The target is a VWFA domain-containing protein from Bacillota, possibly just one domain of it: MSKTVNIVVDASGSMAEDDKNAVVKYLLNGICNVMGTPGFDDVEFALYQWGQESKKIDNLEKAKIEFAGRSPLSGLEELKQIIDENQTMIFVSDGNFNSGDKAHIKKMSVNIIPIFVGIDANRTILQDIATEKVVYSVTDFMQAVYECV

The starting binder is a 124-residue nanobody: QVQLVESGGGLVQAGGSLTLSCVASGRTIKGFPMGWFRQAPGKEREFVAAITAGERSTNYADSVKGRFTISRDDAKNTVYLQMNSLKPEETAVYYCAAYVLSGLSTDPDNYNYWGQGTQVTVSS

The predicted pose of the binder on its target:
């Protein structure tokens, strides 16, 4: 039985700054390149955005993630309805969200693996939501996925 | 980097049967949902059938339900389309495609890897 890993991208406006959106696109293309290779032959990915619109994304290469505004708490509630909490979540963010949202993010999955984006990322808030208290950089994407298998 | 090669197309009389194969190379398709699409001259590429990774679920276009069967053999890195009771309007180039996200999609724009296609011609 294959494992499904849920990738949730923080689609807030700060994620469009300093080429963070291009780094996110690089990360998503990396998923496309590792699928079906040794070590990842039994892993499936689902992609979601958390933002002004919180939804599942059905096209990895042409993903049109709209980075704008703040990612609201109601968006986490919407994603909670469609994400299986028993599946590992890779959470991609610069950490620019309210500290009050931490508890709600932690309820999204039994295993949360944050990937920080941007030199200005709030790594402390991301570490607080991490199940193993480890936060990965985008260049460590492969190590983050290995934690899922 | 995933290369998909369809085969098994050809000329068949209406009411006949044909089995298409799609052999993948470069990577295992074990974790990929897979689909079949077709395109008749002058028409848009349309959905025919899809199968999840792990063979848990299938989906078919209404026009082919009960006559076509999609299946996969991950050990052979191959996806099949069994087509029975073929109709002349099913004359088209048939394409195999790989999806990179969990689940199924009927939208060809969502699929990341495509084969070159195999021609199926159904004569009346």
């Amino acid at each position: 039985m294959s494992k499904t890993v849920n990738i949730v991208v923080d689609a807030s406006g700060s994620m469009a700054e300093d080429d963070k959106n291009a780094v996110v696109k690089y990360l998503l293309n990396g998923i496309c390149n590792v699928m079906g290779t040794p070590g990842f032959d039994d892993v499936e990915f689902a992609l979601y955005q958390w933002g002004q619109e919180s939804k599942k994304i059905d096209n990895l290469e042409k993903a049109k993630i709209e980075f704008a505004g703040r990612s609201p708490l109601s968006g986490l509630e919407e994603l909670k309805q469609i994400i299986d909490e028993n599946q590992t979540m890779i959470f991609v963010s610069d950490g620019n969200f309210n500290s009050g949202d931490k508890a709600h993010i932690k309820k999204m999955s039994v295993n949360i693996i944050p990937i920080f984006v941007g030199i200005d990322a709030n790594r402390t808030i991301l570490q607080d939501i991490a199940t193993e208290k480890v936060v990965y950089s985008v260049t460590d994407f492969m190590q983050a996925v290995y934690e899922c298998v | 980097q995933v290369q998909l090669v369809e085969s098994g197309g050809g000329l068949v009389q209406a009411g006949g049967s044909l089995t298409l194969s799609c052999v993948a190379s470069g990577r295992t398709i074990k974790g990929f949902p897979m689909g079949w699409f077709r395109q008749a001259p002058g028409k848009e590429r349309e959905f025919v059938a899809a199968i999840t990774a792990g063979e848990r679920s299938t989906n078919y276009a209404d026009s082919v339900k009960g006559r076509f069967t999609i299946s996969r053999d991950d050990a052979k890195n191959t996806v099949y389309l069994q087509m029975n009771s073929l109709k002349p309007e099913e004359t088209a180039v048939y394409y195999c495609a790989a999806y990179v996200l969990s689940g199924l999609s009927t939208d060809p724009d969502n699929y990341n890897y495509w084969g070159q296609g195999t021609q199926v011609t159904v004569s009346s």

The site spans a target helix around Cys32, a strand from Val43 to Leu47, and neighbouring loops. It combines hydrophobic residues (Met35, Phe45, Leu47) with acidic ones (Asp42, Glu44, Asp58, Glu61), and the nanobody meets it mainly through its CDR1 and CDR3 loops. Numbering is sequential along each chain and follows no antibody scheme. All structures and outcomes here are computed, not measured in an assay.

## Round 1: binder Thr28

Thr28, in CDR1, touches target Gly36 and Asp41 and shares a backbone hydrogen bond with Gly36. Does serine in place of Thr28 weaken the modelled interaction?

Prediction: No, the interaction tightens, and Ser28 is carried forward.

Serine keeps the backbone bond but loses the packing, suggesting that threonine's extra methyl group is unnecessary here.

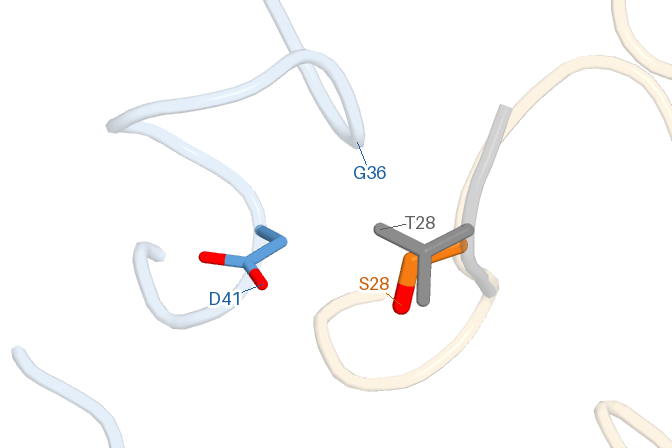
Serine in place of Thr28 near target Gly36 and Asp41, with the old side chain gray, the new one orange and target residues blue. Throughout, dashed lines are the polar contacts of just the one model drawn; the text counts only contacts that most of the models share.

## Round 2: binder Phe32

Phe32, in CDR1, rests against target Met35. For predicted binding, is asparagine in place of Phe32 an improvement or a regression over the best design so far?

Prediction: A large regression. Phe32 stays.

The variant cannot be placed reliably on the target. A small polar amide is probably a poor substitute for an aromatic ring against greasy methionine.

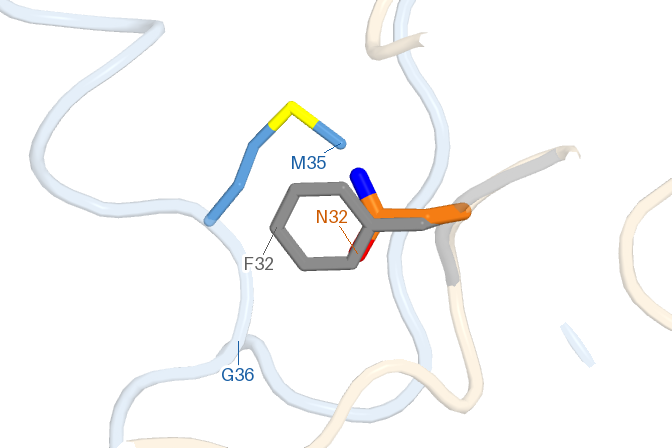
Asparagine in place of Phe32, laid onto the earlier pose near target Met35 and Gly36.

## Round 3: binder Gly31

Gly31, in CDR1, only grazes target Met35, Asp41, Val43 and Glu44. With lysine in place of Gly31, is the nanobody expected to bind more poorly?

Prediction: Yes, far more poorly, so lysine is dropped.

Lysine lies against target Asp42, Val43 and Glu44. Elsewhere, binder Leu101 gains contact with target Ala46, while binder Asn110 loses its hydrogen bond to target Asn59. The charge suits these acidic neighbours, so the trouble may be bulk.

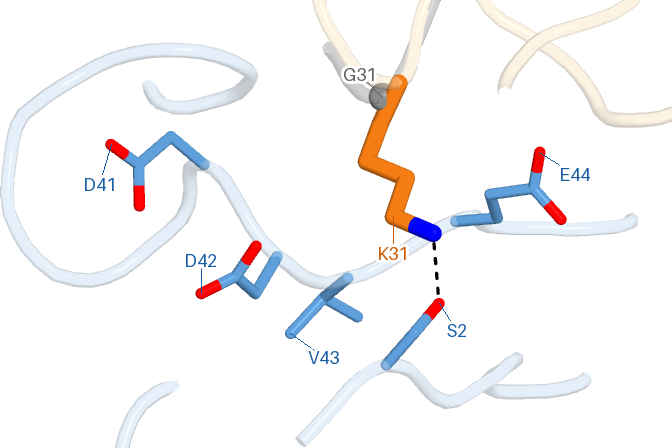
Lysine in place of Gly31, beside target Asp41, Asp42, Val43 and Glu44.

## Round 4: binder Tyr99 and Asn110

In CDR3, Tyr99 touches target Asp58 and hydrogen-bonds to its backbone. Asn110 touches target Asp58 and Asn59, hydrogen-bonding to the latter. Should we worry that aspartate in place of both Tyr99 and Asn110 might wreck modelled binding?

Prediction: Yes, binding worsens sharply. The pair is discarded.

No dependable complex emerges. Two added negative charges may repel target Asp58, though this round cannot separate their effects.

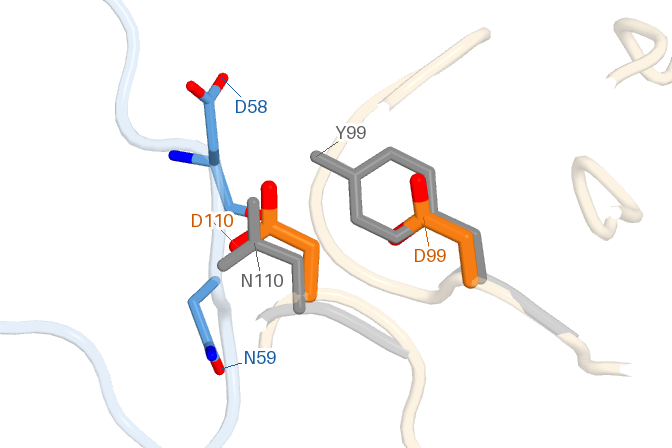
Aspartate in place of Tyr99 and Asn110, laid onto the earlier pose near target Asp58 and Asn59.

## Round 5: binder Asn110

Does lysine in place of Asn110, the neighbour of target Asp58 and Asn59, weaken the computed interaction?

Prediction: Yes, it weakens greatly. Asn110 remains.

The binder's placement becomes uncertain, so no contacts explain the loss. Lysine may be too long for this spot, however attractive its charge looks beside an acid.

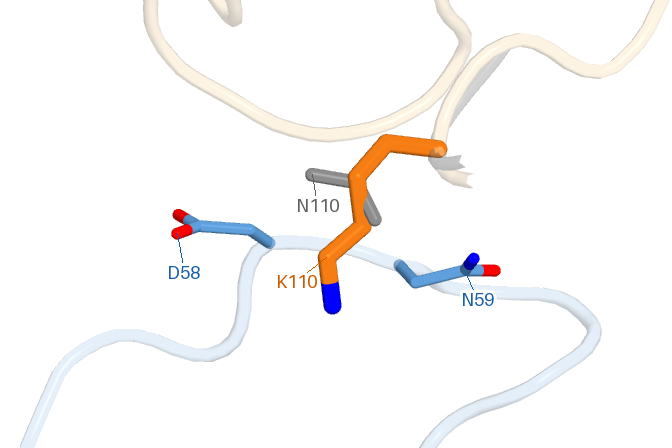
Lysine in place of Asn110, overlaid on the earlier pose beside target Asp58 and Asn59.

## Round 6: binder Gly31

Gly31 still only brushes the target around Val43. For predicted binding, is serine in place of Gly31 an improvement or a regression?

Prediction: An improvement. Ser31 joins Ser28 in the best design so far.

Serine touches target Asp42 and Val43 and hydrogen-bonds to the Val43 backbone. A short polar side chain seems able to reach the strand without the disturbance that lysine brings.

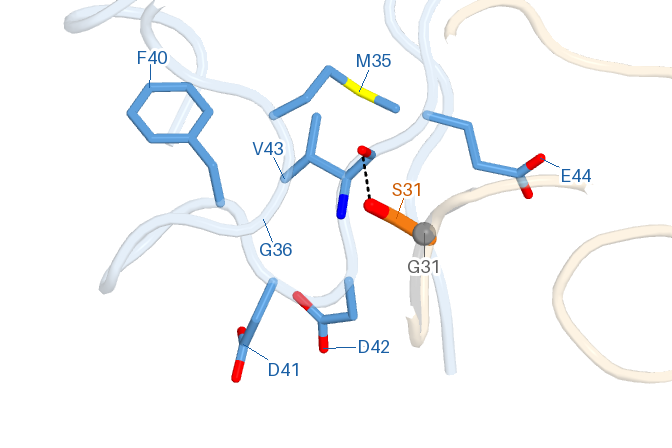
Serine in place of Gly31, with target residues including Asp42, Val43 and Glu44.

## Round 7: binder Asn110

Asn110 still contacts target Asp58 and hydrogen-bonds to target Asn59. Is aspartate in place of Asn110, on its own, expected to make a poorer binder?

Prediction: Yes, a poorer binder. This variant is set aside.

Aspartate preserves those contacts, and binder Tyr113 gains a hydrogen bond to the backbone of target Cys32. However, the new negative charge sits close to target Asp58, and repulsion plausibly outweighs the gain.

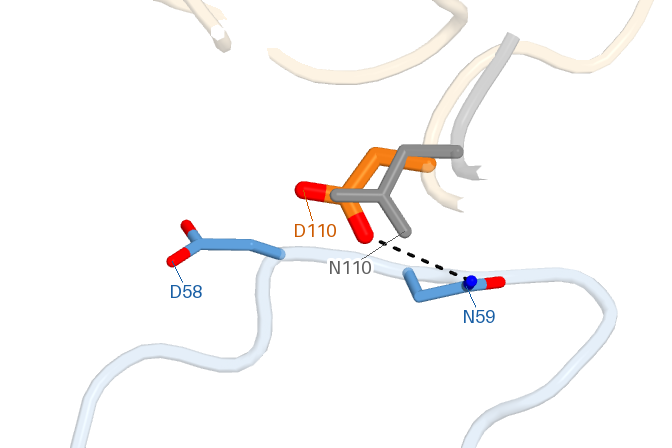
Aspartate in place of Asn110, beside target Asp58 and Asn59.

## Round 8: binder Tyr99 and Asn110

Tyr99 hydrogen-bonds to the backbone of target Asp58, and Asn110 to target Asn59. Should we worry about modelled binding with arginine in place of Tyr99 and aspartate in place of Asn110?

Prediction: No, the pair should enhance it. Both mutations are carried forward.

Arg99 keeps the backbone bond and adds a salt bridge to target Asp58, despite lying near the target's positive Lys56. Asp110 still touches target Asp58 but loses Asn59. Only Arg99 distinguishes this variant from the previous round's, so it accounts for the turnaround, probably through the salt bridge.

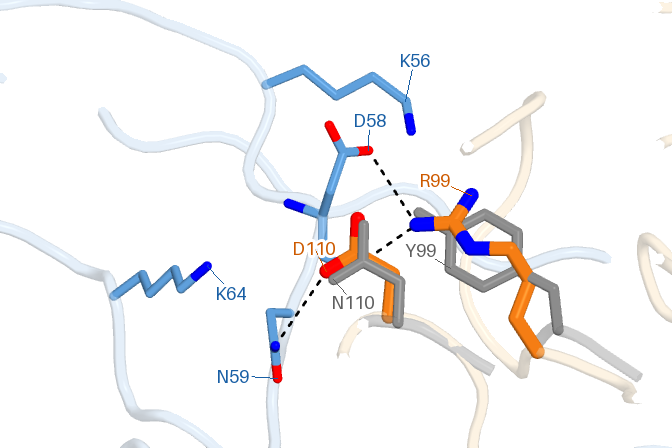
Arginine in place of Tyr99 and aspartate in place of Asn110, near target Lys56, Asp58, Asn59 and Lys64.

## Round 9: binder Asp110

Asp110 now lies against target Asp58, acid beside acid. Does asparagine in place of Asp110 weaken the predicted interaction?

Prediction: Yes, it weakens the interaction. Asp110 stays.

The restored asparagine touches target Asp58 without recovering its bond to Asn59. The preference here depends on binder position 99: asparagine with tyrosine, aspartate with arginine. Perhaps Asp110 helps balance or orient the arginine's charge.

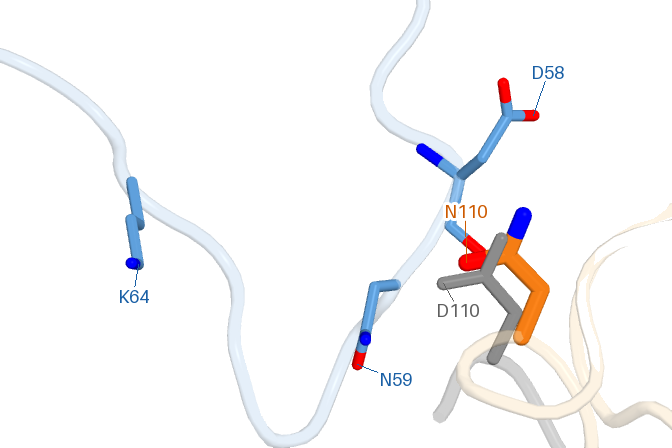
Asparagine in place of Asp110, near target Asp58, Asn59 and Lys64.

## Round 10: binder Asn112

Asn112, in CDR3, now makes only glancing contact with target Glu61. For computed binding, is glutamine in place of Asn112 an improvement or a regression?

Prediction: Neither; it performs on par. Asn112 is retained.

The longer amide just skims target Leu28 and Cys32. Trading one marginal contact for another apparently matters little.

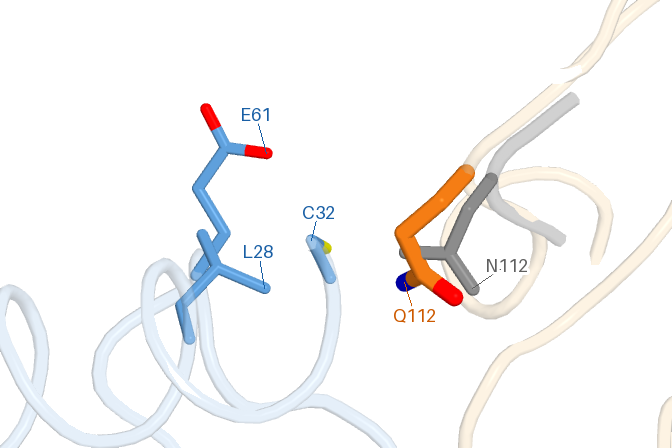
Glutamine in place of Asn112, with target Leu28, Cys32 and Glu61.

## Round 11: binder Val100

Val100, in CDR3, nestles against target Ile31 and Met35. Is threonine in place of Val100 predicted to make a poorer binder?

Prediction: Yes, a much poorer binder. Val100 stays.

Threonine touches target Cys32 and Met35 but loses Ile31. It resembles valine in shape, so the likely cost is putting a hydroxyl in a hydrophobic patch.

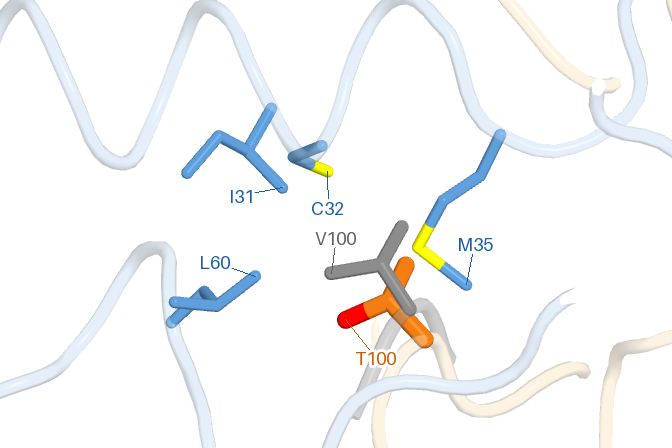
Threonine in place of Val100, among target Ile31, Cys32, Met35 and Leu60.

## Round 12: binder Ser28

Ser28 now rests on target Gly36, their backbones hydrogen-bonded. Should we fear for modelled binding with tyrosine in place of Ser28?

Prediction: Yes, binding worsens greatly. Ser28 is kept.

The nanobody shifts on the target, and tyrosine loses the backbone bond, merely brushing target Asn86. The ring is probably too large for such a close approach.

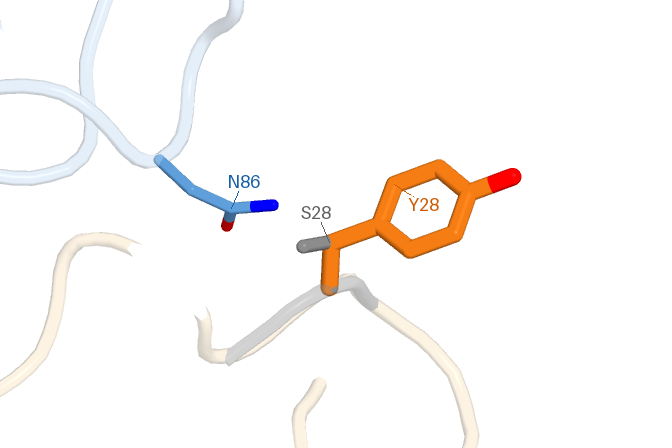
Tyrosine in place of Ser28 near target Asn86, with the old binder laid onto the new pose.

## Round 13: binder Leu101 and Asp109

In CDR3, Leu101 contacts target Phe45, Leu47 and Asp58. Asp109 forms a salt bridge with target Lys62, and its backbone hydrogen-bonds to target Asn59. Do phenylalanine in place of Leu101 and glutamate in place of Asp109 weaken the computed interaction?

Prediction: Yes, severely. Neither mutation is kept.

Phenylalanine adds contact with target Cys32, while glutamate keeps the backbone bond but loses the salt bridge. Binder Ser31 gains a hydrogen bond to the backbone of target Asp41, and binder Val100 loses target Ile31. Crowding by the ring, the missing salt bridge, or both could be responsible.

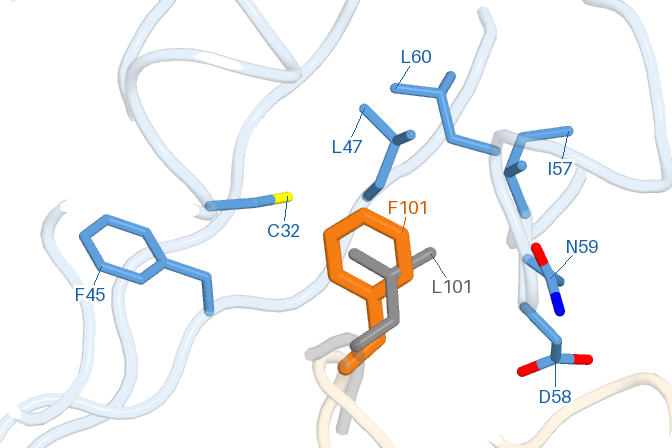
Phenylalanine in place of Leu101, with target residues including Cys32, Phe45, Leu47 and Asp58.

## Round 14: binder Leu101

Leu101 sits against the target's hydrophobic Phe45 and Leu47. For predicted binding, is tyrosine in place of Leu101 an improvement or a regression?

Prediction: A large regression. Leu101 remains.

No convincing bound arrangement is found. Tyrosine brings both bulk and a polar tip, and either might be unwelcome in this patch.

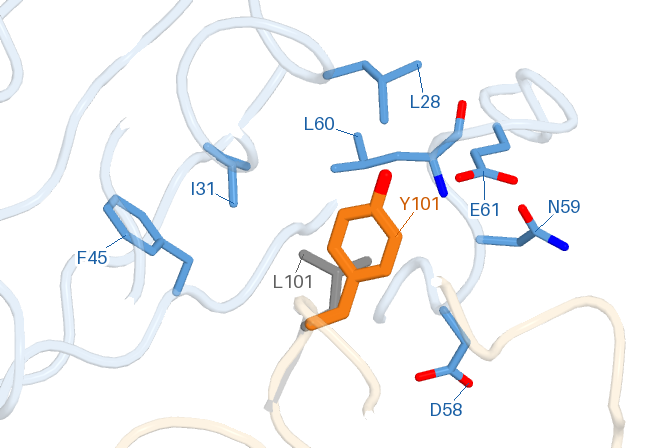
Tyrosine in place of Leu101, laid onto the earlier pose near target Ile31, Phe45, Asp58 and Leu60.

## Round 15: binder Lys30 and Asp110

Lys30, in CDR1, forms a salt bridge with target Asp42, while Asp110 touches target Asp58. With serine in place of Lys30 and threonine in place of Asp110, is the nanobody expected to bind more poorly?

Prediction: Yes, far more poorly. Both mutations are dropped.

The complex is too uncertain to interpret. Serine cannot form the salt bridge, and threonine lacks the charge that may complement binder Arg99, but neither effect is isolated.

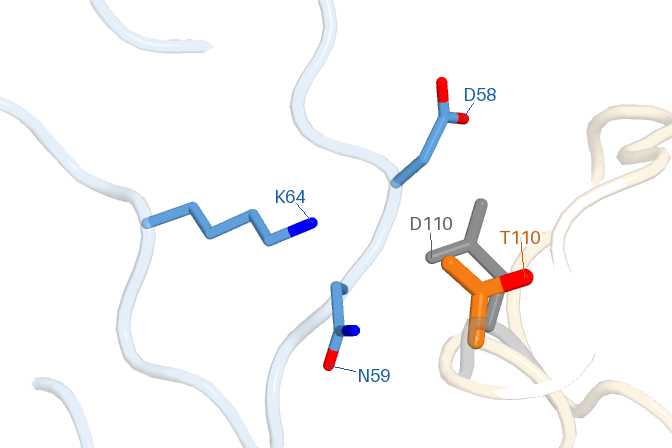
Threonine in place of Asp110, overlaid on the earlier pose near target Asp58, Asn59 and Lys64.

## Round 16: binder Asn112

Asn112 scarcely reaches target Glu61. Should we worry that glutamate in place of Asn112 might spoil modelled binding?

Prediction: Yes, binding worsens sharply. Asn112 stays.

The nanobody has no clear position on the target. Since similarly sized glutamine is tolerated, charge is the likely cause, perhaps through repulsion from target Glu61.

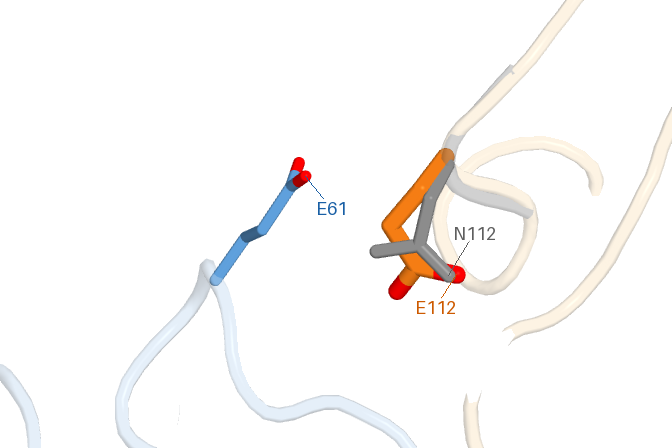
Glutamate in place of Asn112, laid onto the earlier pose beside target Glu61.

## Round 17: binder Ser28 and Ser102

Both serines hydrogen-bond through their backbones: Ser28 to target Gly36, and Ser102, in CDR3, to target Phe45 and Lys56. Do proline in place of Ser28 and threonine in place of Ser102 weaken the predicted interaction?

Prediction: Yes, greatly. Both serines remain.

There is no trustworthy complex to inspect. Proline lacks a backbone amide hydrogen to donate, and branched threonine may crowd the target strand; either could explain the loss.

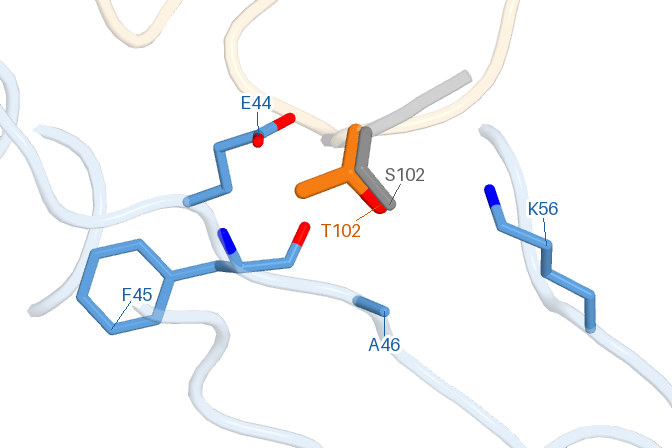
Threonine in place of Ser102, laid onto the earlier pose near target Glu44, Phe45, Ala46 and Lys56.

## Round 18: binder Ser102

Ser102 pairs backbone to backbone with target Phe45. For computed binding, is asparagine in place of Ser102 an improvement or a regression?

Prediction: A large regression. Ser102 is retained.

How this variant would dock is unresolved. Backbone pairing brings the chains close and may leave little room for anything larger than serine.

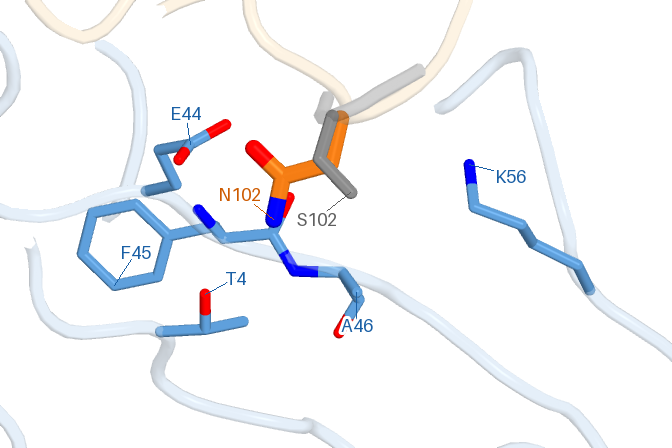
Asparagine in place of Ser102, overlaid on the earlier pose near target Glu44, Phe45, Ala46 and Lys56.

## What this target wants

The best design overall is: QVQLVESGGGLVQAGGSLTLSCVASGRSIKSFPMGWFRQAPGKEREFVAAITAGERSTNYADSVKGRFTISRDDAKNTVYLQMNSLKPEETAVYYCAARVLSGLSTDPDDYNYWGQGTQVTVSS

It carries serine in place of Thr28 and Gly31, arginine in place of Tyr99, and aspartate in place of Asn110. It is predicted to bind far better than the starting nanobody, and its interface is modelled with confidence.

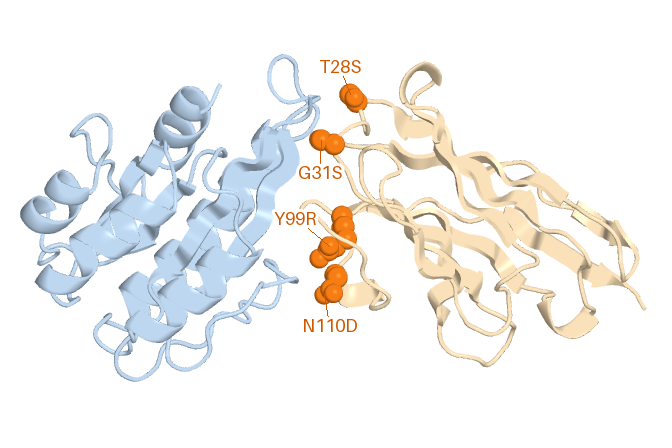
The whole final complex, with the target pale blue, the binder pale orange and side chains that differ from the start as orange spheres.

The predictions favor a hydrophobic centre, with binder Phe32 and Val100 against target Met35 and binder Leu101 against target Phase45's patch of Phe45 and Leu47. Where the binder hydrogen-bonds to the target's backbone, they favor small serines, at positions 28, 31 and 102.

Around that centre they favor complementary charges, notably binder Arg99 facing target Asp58, accompanied by binder Asp110. Modelled salt bridges also join binder Lys30, Arg56 and Asp109 to target Asp42, Glu44 and Lys62, respectively, and binder Arg27 hydrogen-bonds to the target backbone at Cys32 and Met35. No round isolates the contributions of those four binder residues.

On the binder, the predictions argue against polar replacements at 32 and 100, tyrosine at 101, larger side chains at the three serines, lysine at 110 (tried only with Tyr99) and glutamate at 112. They favor judging neighbouring charges together, since aspartate at 110 is a predicted liability with Tyr99 and an asset with Arg99.